Q: A phenylalanine sits on one of the target's helices, among leucines. What protein is this, and what faces it?

A: The target is an RNA recognition motif (RRM) domain-containing protein from bony vertebrates, possibly just one domain of it, and it faces an 88-residue minibinder. Every structure and outcome here is computed, not measured.

Q: The target sequence is: LASTIVQVTNLSSAVSSEQMRTLFAFLGDIEELRLYPPDNTPLSFSSKVCYVKYREPSSVGVAQHLTNTVFIDRALIVVPCFLQPTVL

The starting binder is: NPSEKDKKIIIRILIILREKFKKGELSKEELEIMMEELKKISDSLASRLMKRLLKKMMKELEKGYKSEGFDPEIFRLKLNVLKKILKQ

Modelled complex:
């Protein structure tokens, strides 16, 4: 089975769900997107993690091209998520 | 599939449009001229992925010209993906 989910890590604490959706919808049709911690969470110094489920597995490969691209203040890490978390 | 000349033209035009949007210096006439050139190249592309991504970026520029929320940093990330795919 080919993965339809990417895990996006090393995200700035300043990133919003809307920014993530705008960026990752460019790469493919999104079925679900979850950003942790969610928008408007009280002050946090940790980086954020985002999971994006695409309709097509081929979008996972397209999304990986964002790896090592600086967004805000740090380089994105975009990898396939082969274990499908139930939270999506 | 696109020629090296076409690859350079695509990237150059998108960089110019992004910079003019950032500075508020883009006229309707400039946008129309550059968008027509991008459309000609887009119509000749064999790759469905490249055509889709370029058309999405063109639509984003049109929406931004109508003041519908253009984010130059997110556009830069999308342009970086397009550059990587064109190199393949």
């Amino acid at each position: 089975l080919a993965s339809t989910i990417v895990q996006v890590t090393n995200l700035s604490s300043a990133v919003s769900s809307e920014q993530m959706r705008t960026l990752f919808a460019f790469l493919g049709d999104i079925e679900e997107l979850r950003l942790y911690p969610p928008d408007n969470t009280p002050l946090s110094f940790s980086s954020k993690v985002c999971y994006v489920k695409y309709r097509e597995p081929s979008s996972v490969g397209v999304a990986q091209h964002l790896t090592n691209t600086v967004f805000i203040d740090r380089a994105l890490i975009v990898v396939p998520c082969f274990l499908q978390p139930t939270v999506l | 599939n696109p020629s090296e000349k076409d690859k350079k033209i695509i990237i150059r035009i998108l960089i110019i449009l992004r910079e003019k949007f950032k500075k508020g210096e883009l006229s309707k006439e400039e946008l129309e001229i550059m968008m027509e050139e991008l459309k000609k190249i887009s119509d000749s592309l064999a790759s469905r992925l490249m055509k889709r991504l370029l058309k999405k970026m063109m639509k984003e520029l049109e929406k931004g010209y109508k003041s519908e929320g253009f984010d130059p940093e997110i556009f830069r990330l999308k342009l970086n993906v397009l550059k990587k795919i064109l190199k393949q």

How do they meet?

A: The binder's third helix brings Leu53, Lys56 and Met57 to that phenylalanine, target Phe26, and Leu49 to target Val62. Its fourth helix lies across target Leu23, Phe26, Leu27, His65 and Leu66, and alongside the strand residues Thr69, Val70 and Phe71. Each mutant edits the binder and is compared with the baseline, the leading design at that point.

Q: Does Glu73 to Asp show enhanced predicted affinity over the baseline?

A: No, diminished. Glu73 only grazes target Val70 and Ile72, and Asp keeps no stable contact. The charge is the same, so the shorter reach or aspartate's poorer fit in helices may be responsible.

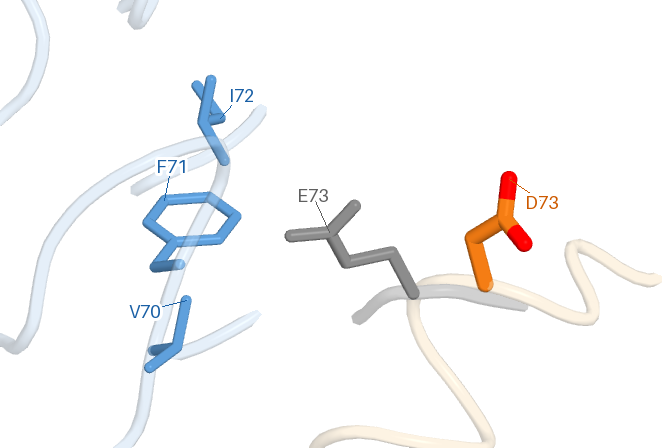
Glu73 to Asp near target Val70, Phe71 and Ile72, with the old side chain gray, the new one orange and target residues blue. Dashes in these pictures mark polar contacts in a single prediction; the description keeps to bonds found in a majority of the models.

Q: Is Lys78 to Phe a predicted improvement?

A: No, a large step backward. Lys78 rests against target Leu23 and Phe26, presumably through the hydrocarbon part of its side chain. With Phe, no reliable binding arrangement emerges. A rigid ring may not fit where a flexible chain does, even beside nonpolar residues.

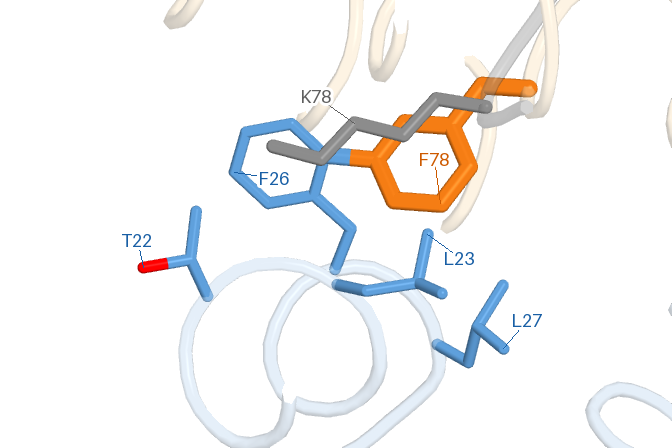
Lys78 to Phe beside target Thr22, Leu23, Phe26 and Leu27.

Q: Does Lys84 to Asp tend to improve or spoil modelled binding?

A: It tends to improve it. Lys84 hydrogen-bonds to the backbone of target His65 and Thr67. Asp gives up those bonds for one to His65 itself, while still lying against it. A short carboxylate plausibly makes a good partner for the histidine ring. Asp84 joins the baseline.

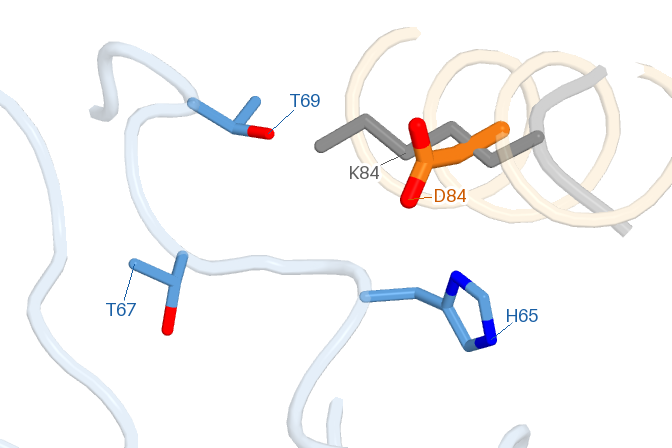
Lys84 to Asp with target His65, Thr67 and Thr69.

Q: Tag Leu77 to Ala as predicted better, worse or a tie.

A: Better. Leu77 touches target Leu23, Thr69 and Phe71, while Ala touches only Leu23. However, binder Ile74 now also reaches target Thr22, suggesting that less bulk lets the helix settle more favorably. Ala77 is carried forward.

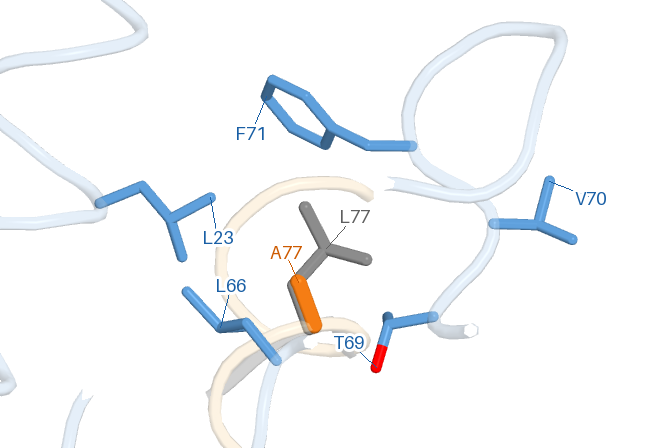
Leu77 to Ala among target Leu23, Leu66, Thr69, Val70 and Phe71.

Q: Consider Leu49 to Ile with Glu73 to Lys. Is expected binding raised, lowered or preserved?

A: Lowered. Ile49 keeps the contact with target Val62, and Lys73 leans on target Phe71 and Ile72, where Glu only brushed Phe71. But binder Arg76 loses its hydrogen bond to the backbone of target Val70, and binder Val81 loses touch with target Phe26. Either edit could be responsible.

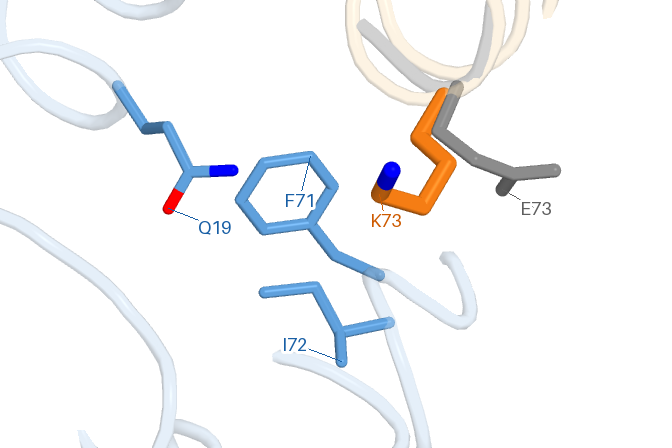
Glu73 to Lys near target Gln19, Phe71 and Ile72.

Q: True or false: Ile74 to Arg with Ala77 to Leu changes predicted binding very little.

A: False; it deteriorates sharply, and the binder has no dependable placement. In the baseline, Ile74 nestles among target Gln19, Thr22, Leu23 and Phe71, and Ala77 meets Leu23. A long, charged arginine seems ill suited to that largely nonpolar nook, but the returning leucine may contribute too.

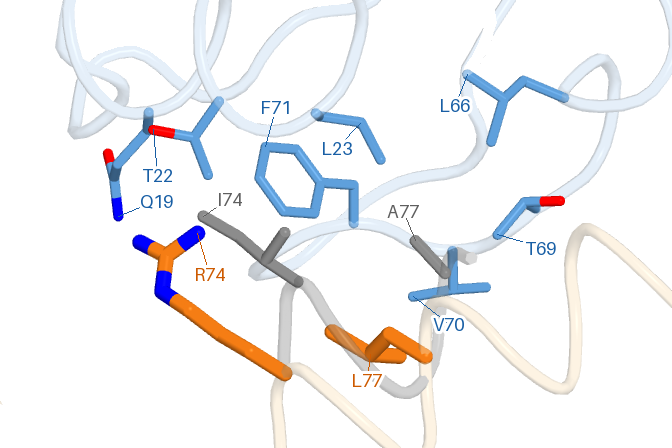
Ile74 to Arg and Ala77 to Leu, overlaid on the baseline pose, near target Gln19, Thr22, Leu23 and Phe71.

Q: Is affinity predicted to be enhanced by Lys78 to Gln?

A: No, diminished. Gln still meets target Phe26 but lets go of Leu23, and a new hydrogen bond from binder Glu73 to the backbone of target Ile72 does not compensate. Lysine's longer hydrocarbon stretch seems better at spanning Leu23 and Phe26.

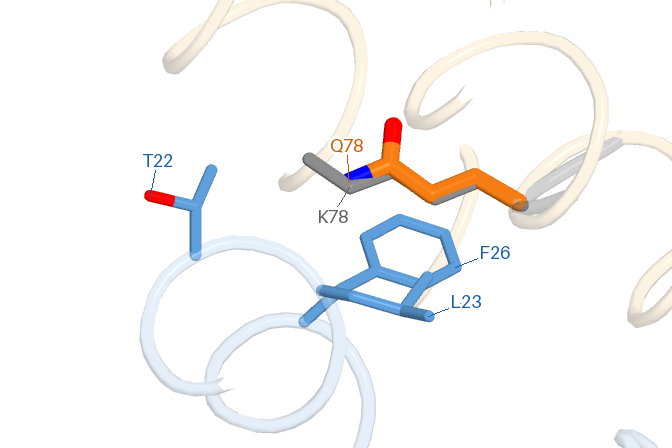
Lys78 to Gln beside target Thr22, Leu23 and Phe26.

Q: Is Glu73 to Gln with Ile74 to Val an improvement in the predictions?

A: No, a step backward. Gln73 trades a faint touch on target Phe71 for contact with Ile72, Val74 keeps all of isoleucine's partners, and binder Asp71 gains a hydrogen bond to target Gln19. These contacts don't explain the decline. Valine may fill the nook less fully, but the edits cannot be separated.

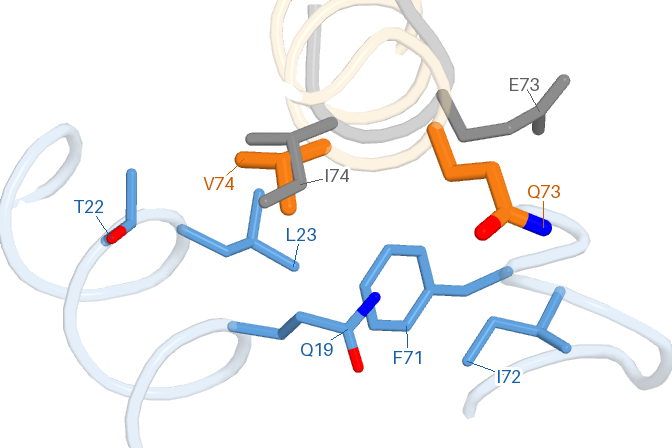
Ile74 to Val and Glu73 to Gln with target Gln19, Thr22, Leu23, Phe71 and Ile72.

Q: Would Ile74 to Thr be expected to improve binding or spoil it?

A: Spoil it, badly. No convincing complex is predicted. Threonine is branched like isoleucine, but it is smaller and brings a hydroxyl toward target Leu23 and Phe71, which probably weakens a hydrophobic anchor.

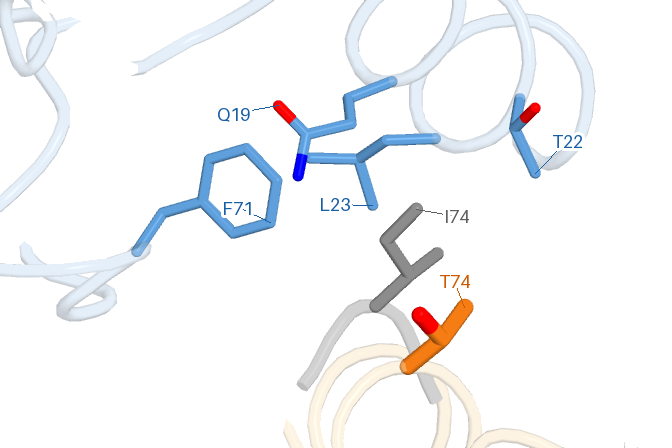
Ile74 to Thr, superimposed on the baseline pose, among target Gln19, Thr22, Leu23 and Phe71.

Q: Better, worse or tie for the modelled binding of Lys78 to Asp?

A: Far worse, with the binder's position left uncertain. Aspartate lacks the long chain that lysine lays over target Leu23 and Phe26, and would put a negative charge close to those nonpolar groups.

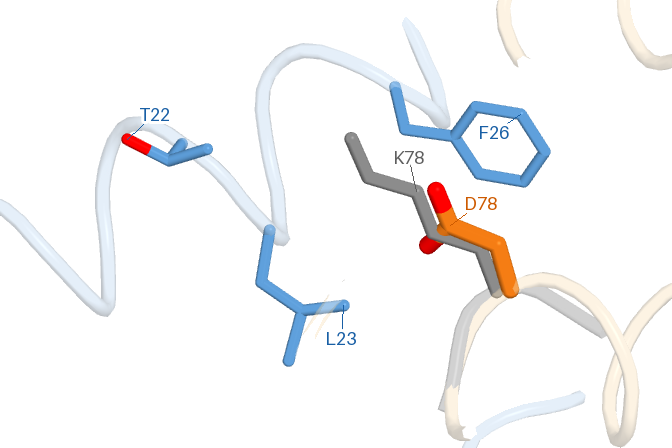
Lys78 to Asp, overlaid on the baseline pose, beside target Thr22, Leu23 and Phe26.

Q: Consider Ile74 to Asn. Does it raise, lower or preserve predicted binding?

A: It lowers it greatly, again with no trustworthy arrangement. A polar amide is a poor substitute for isoleucine against target Leu23 and Phe71. Together with the threonine mutant, this suggests that the position needs nonpolar bulk.

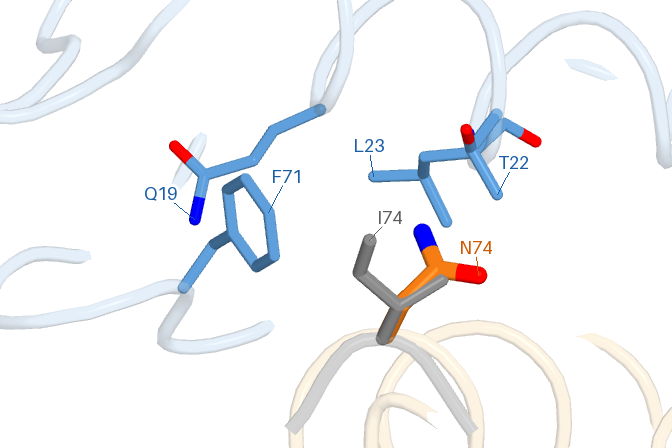
Ile74 to Asn, placed on the baseline pose, among target Gln19, Thr22, Leu23 and Phe71.

Q: True or false: Asn80 to Arg leaves computed binding much the same.

A: False; it deteriorates steeply. Both side chains touch target Thr69, but binder Arg76 loses its bond to the target Val70 backbone, and binder Val81 parts from target Phe26. Meanwhile, binder Glu73 bonds to the target Ile72 backbone and binder Gln88 settles against target His65. The larger arginine may be shifting the helix into a poorer fit.

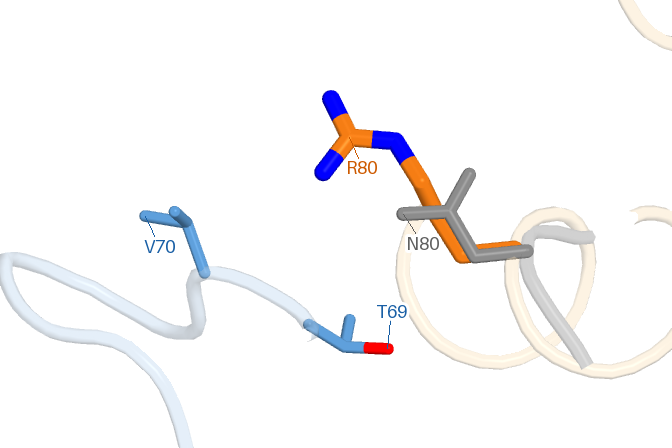
Asn80 to Arg next to target Thr69 and Val70.

Q: Does Lys63 to Arg with Val81 to Ala show enhanced affinity in the predictions?

A: Yes, enhanced. Binder position 63 has no lasting target contact with either side chain. Val81 touches target Phe26, Leu27, His65 and Leu66, while Ala keeps just His65 and Leu66. As at position 77, a smaller residue might seat the helix more comfortably, though neither edit can be credited alone. Both enter the baseline.

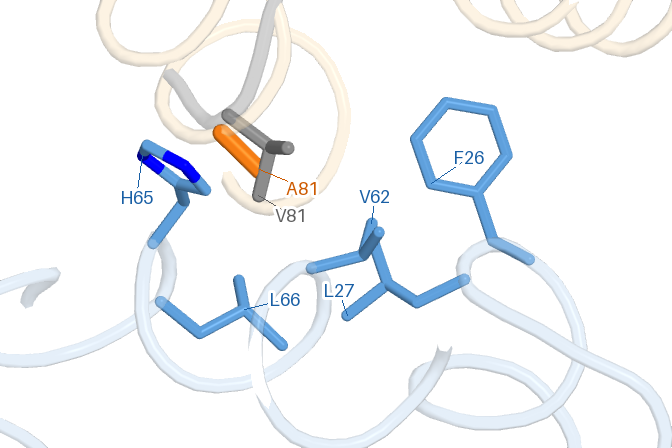
Val81 to Ala among target Phe26, Leu27, Val62, His65 and Leu66.

Q: Is Leu49 to Gln predicted to improve on the baseline?

A: No, it is a step backward. The polar Gln loses leucine's contact with target Val62, and the third helix appears to slide. Binder Leu53 moves from target Phe26 to Val62, and binder Met57 reaches target Leu27. Binder Lys56 swaps its hydrogen bonds to the backbone of target Ala25 and Phe26 for a salt bridge with target Asp29. Leu49 probably helps hold this helix in place.

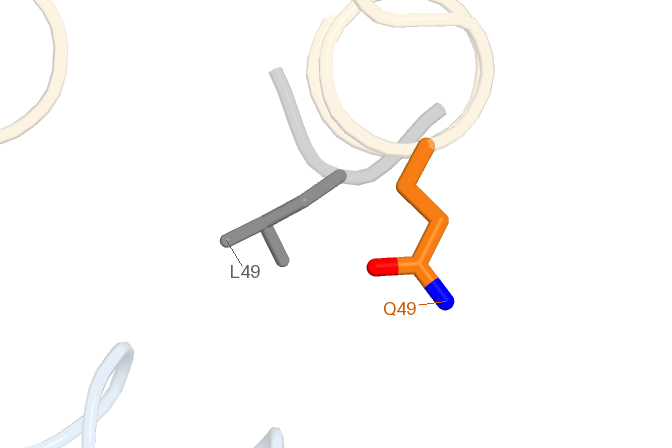
Leu49 to Gln, with the old binder overlaid on the new pose and no target residue near enough to draw.

Q: Does Glu73 to Tyr tend to help or spoil expected binding?

A: It tends to spoil it. Glu73 skims target Phe71, but the aromatic ring finds no consistent partner, and binder Arg76 again loses its bond to the target Val70 backbone. Glutamate may matter indirectly, perhaps by steadying its own helix and that nearby arginine.

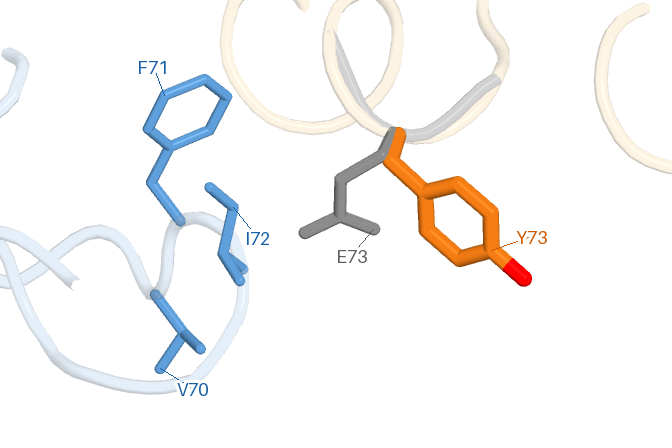
Glu73 to Tyr near target Val70, Phe71 and Ile72.

Q: Tag the prediction for Leu17 to Ile with Lys78 to Gln: better, worse or tie?

A: Worse. Binder position 17, in the first helix, makes no sustained target contact either way. Gln78 once more keeps target Phe26 and loses Leu23. Since that edit was unfavorable alone on an earlier baseline, it is the likelier cause.

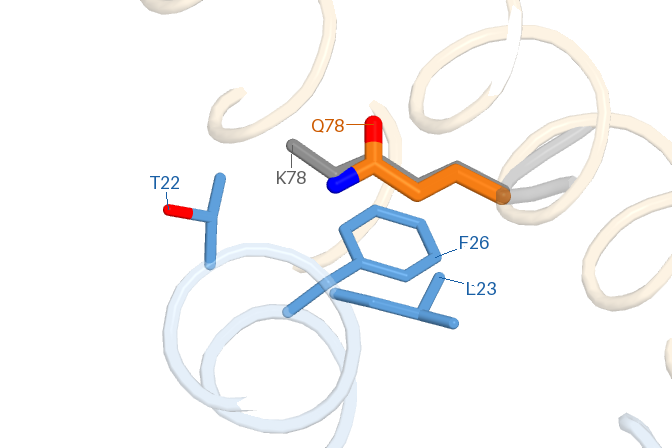
Lys78 to Gln with target Thr22, Leu23 and Phe26.

Q: Consider Met57 to Thr. Is modelled binding raised, lowered or preserved?

A: Lowered, by a wide margin. Met57 lies against target Phe26, which threonine hardly reaches. Methionine's long, pliable, sulfur-bearing chain suits an aromatic ring, and a short polar replacement probably leaves that ring poorly covered.

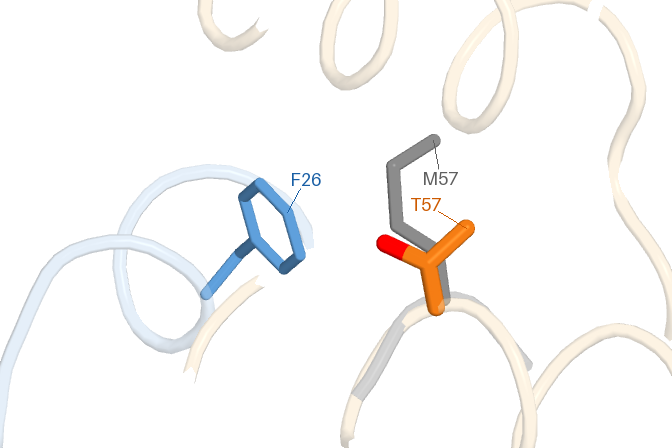
Met57 to Thr beside target Phe26.

Q: True or false: Glu4 to Leu with Leu82 to Phe changes predicted binding very little.

A: True. Neither binder position holds a contact with the target before or after, which fits the tie. The baseline stays as it is.

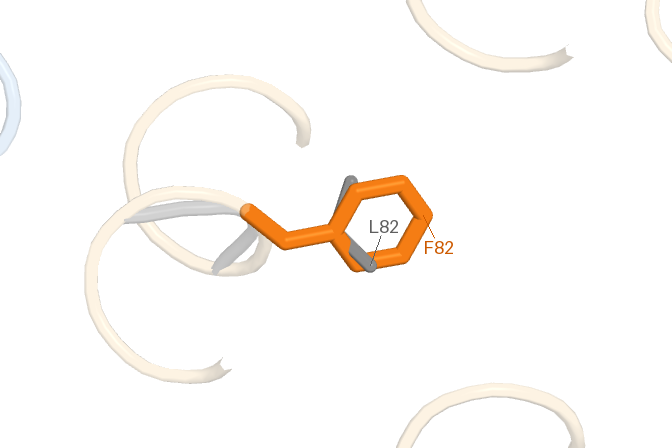
Leu82 to Phe, with no target residue close enough to show.

Q: Which design comes out best overall?

A: The one carrying Lys63 to Arg, Leu77 to Ala, Val81 to Ala and Lys84 to Asp. It is predicted to bind far better than the start, with a confidently modelled interface.

Its sequence is: NPSEKDKKIIIRILIILREKFKKGELSKEELEIMMEELKKISDSLASRLMKRLLKKMMKELERGYKSEGFDPEIFRAKLNALKDILKQ

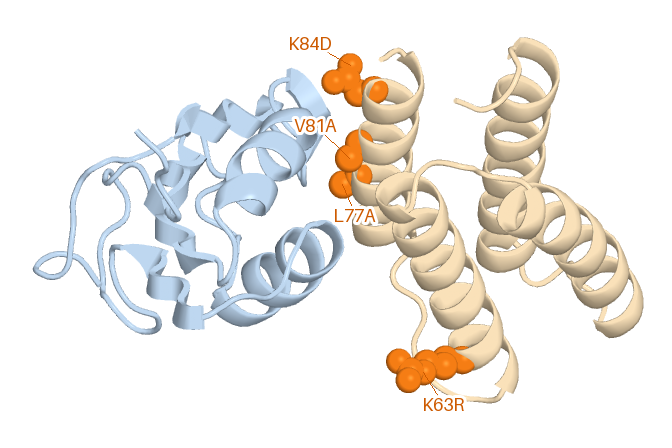
The final complex, with the target pale blue, the binder pale orange and side chains that differ from the start as orange spheres.

Q: What does this target want from a binder?

A: The predictions favor nonpolar cover for its hydrophobic patch: binder Ile74 against target Leu23 and Phe71, Met57 on target Phe26, Leu49 on target Val62, and the long, flexible Lys78 across target Leu23 and Phe26. Between these anchors, they favor small side chains, with Ala at binder position 77 and, less certainly, at 81.

Around the edge, they favor binder Asp84 bonding to target His65, a compact Asn80 by target Thr69, and keeping Glu73. The backbone hydrogen bonds made by binder Lys56 and Arg76 look worth preserving, since several poorer mutants lose them. They disfavor polar replacements at binder positions 49, 57 and 74, a ring or a shorter polar chain at 78, and arginine at 80.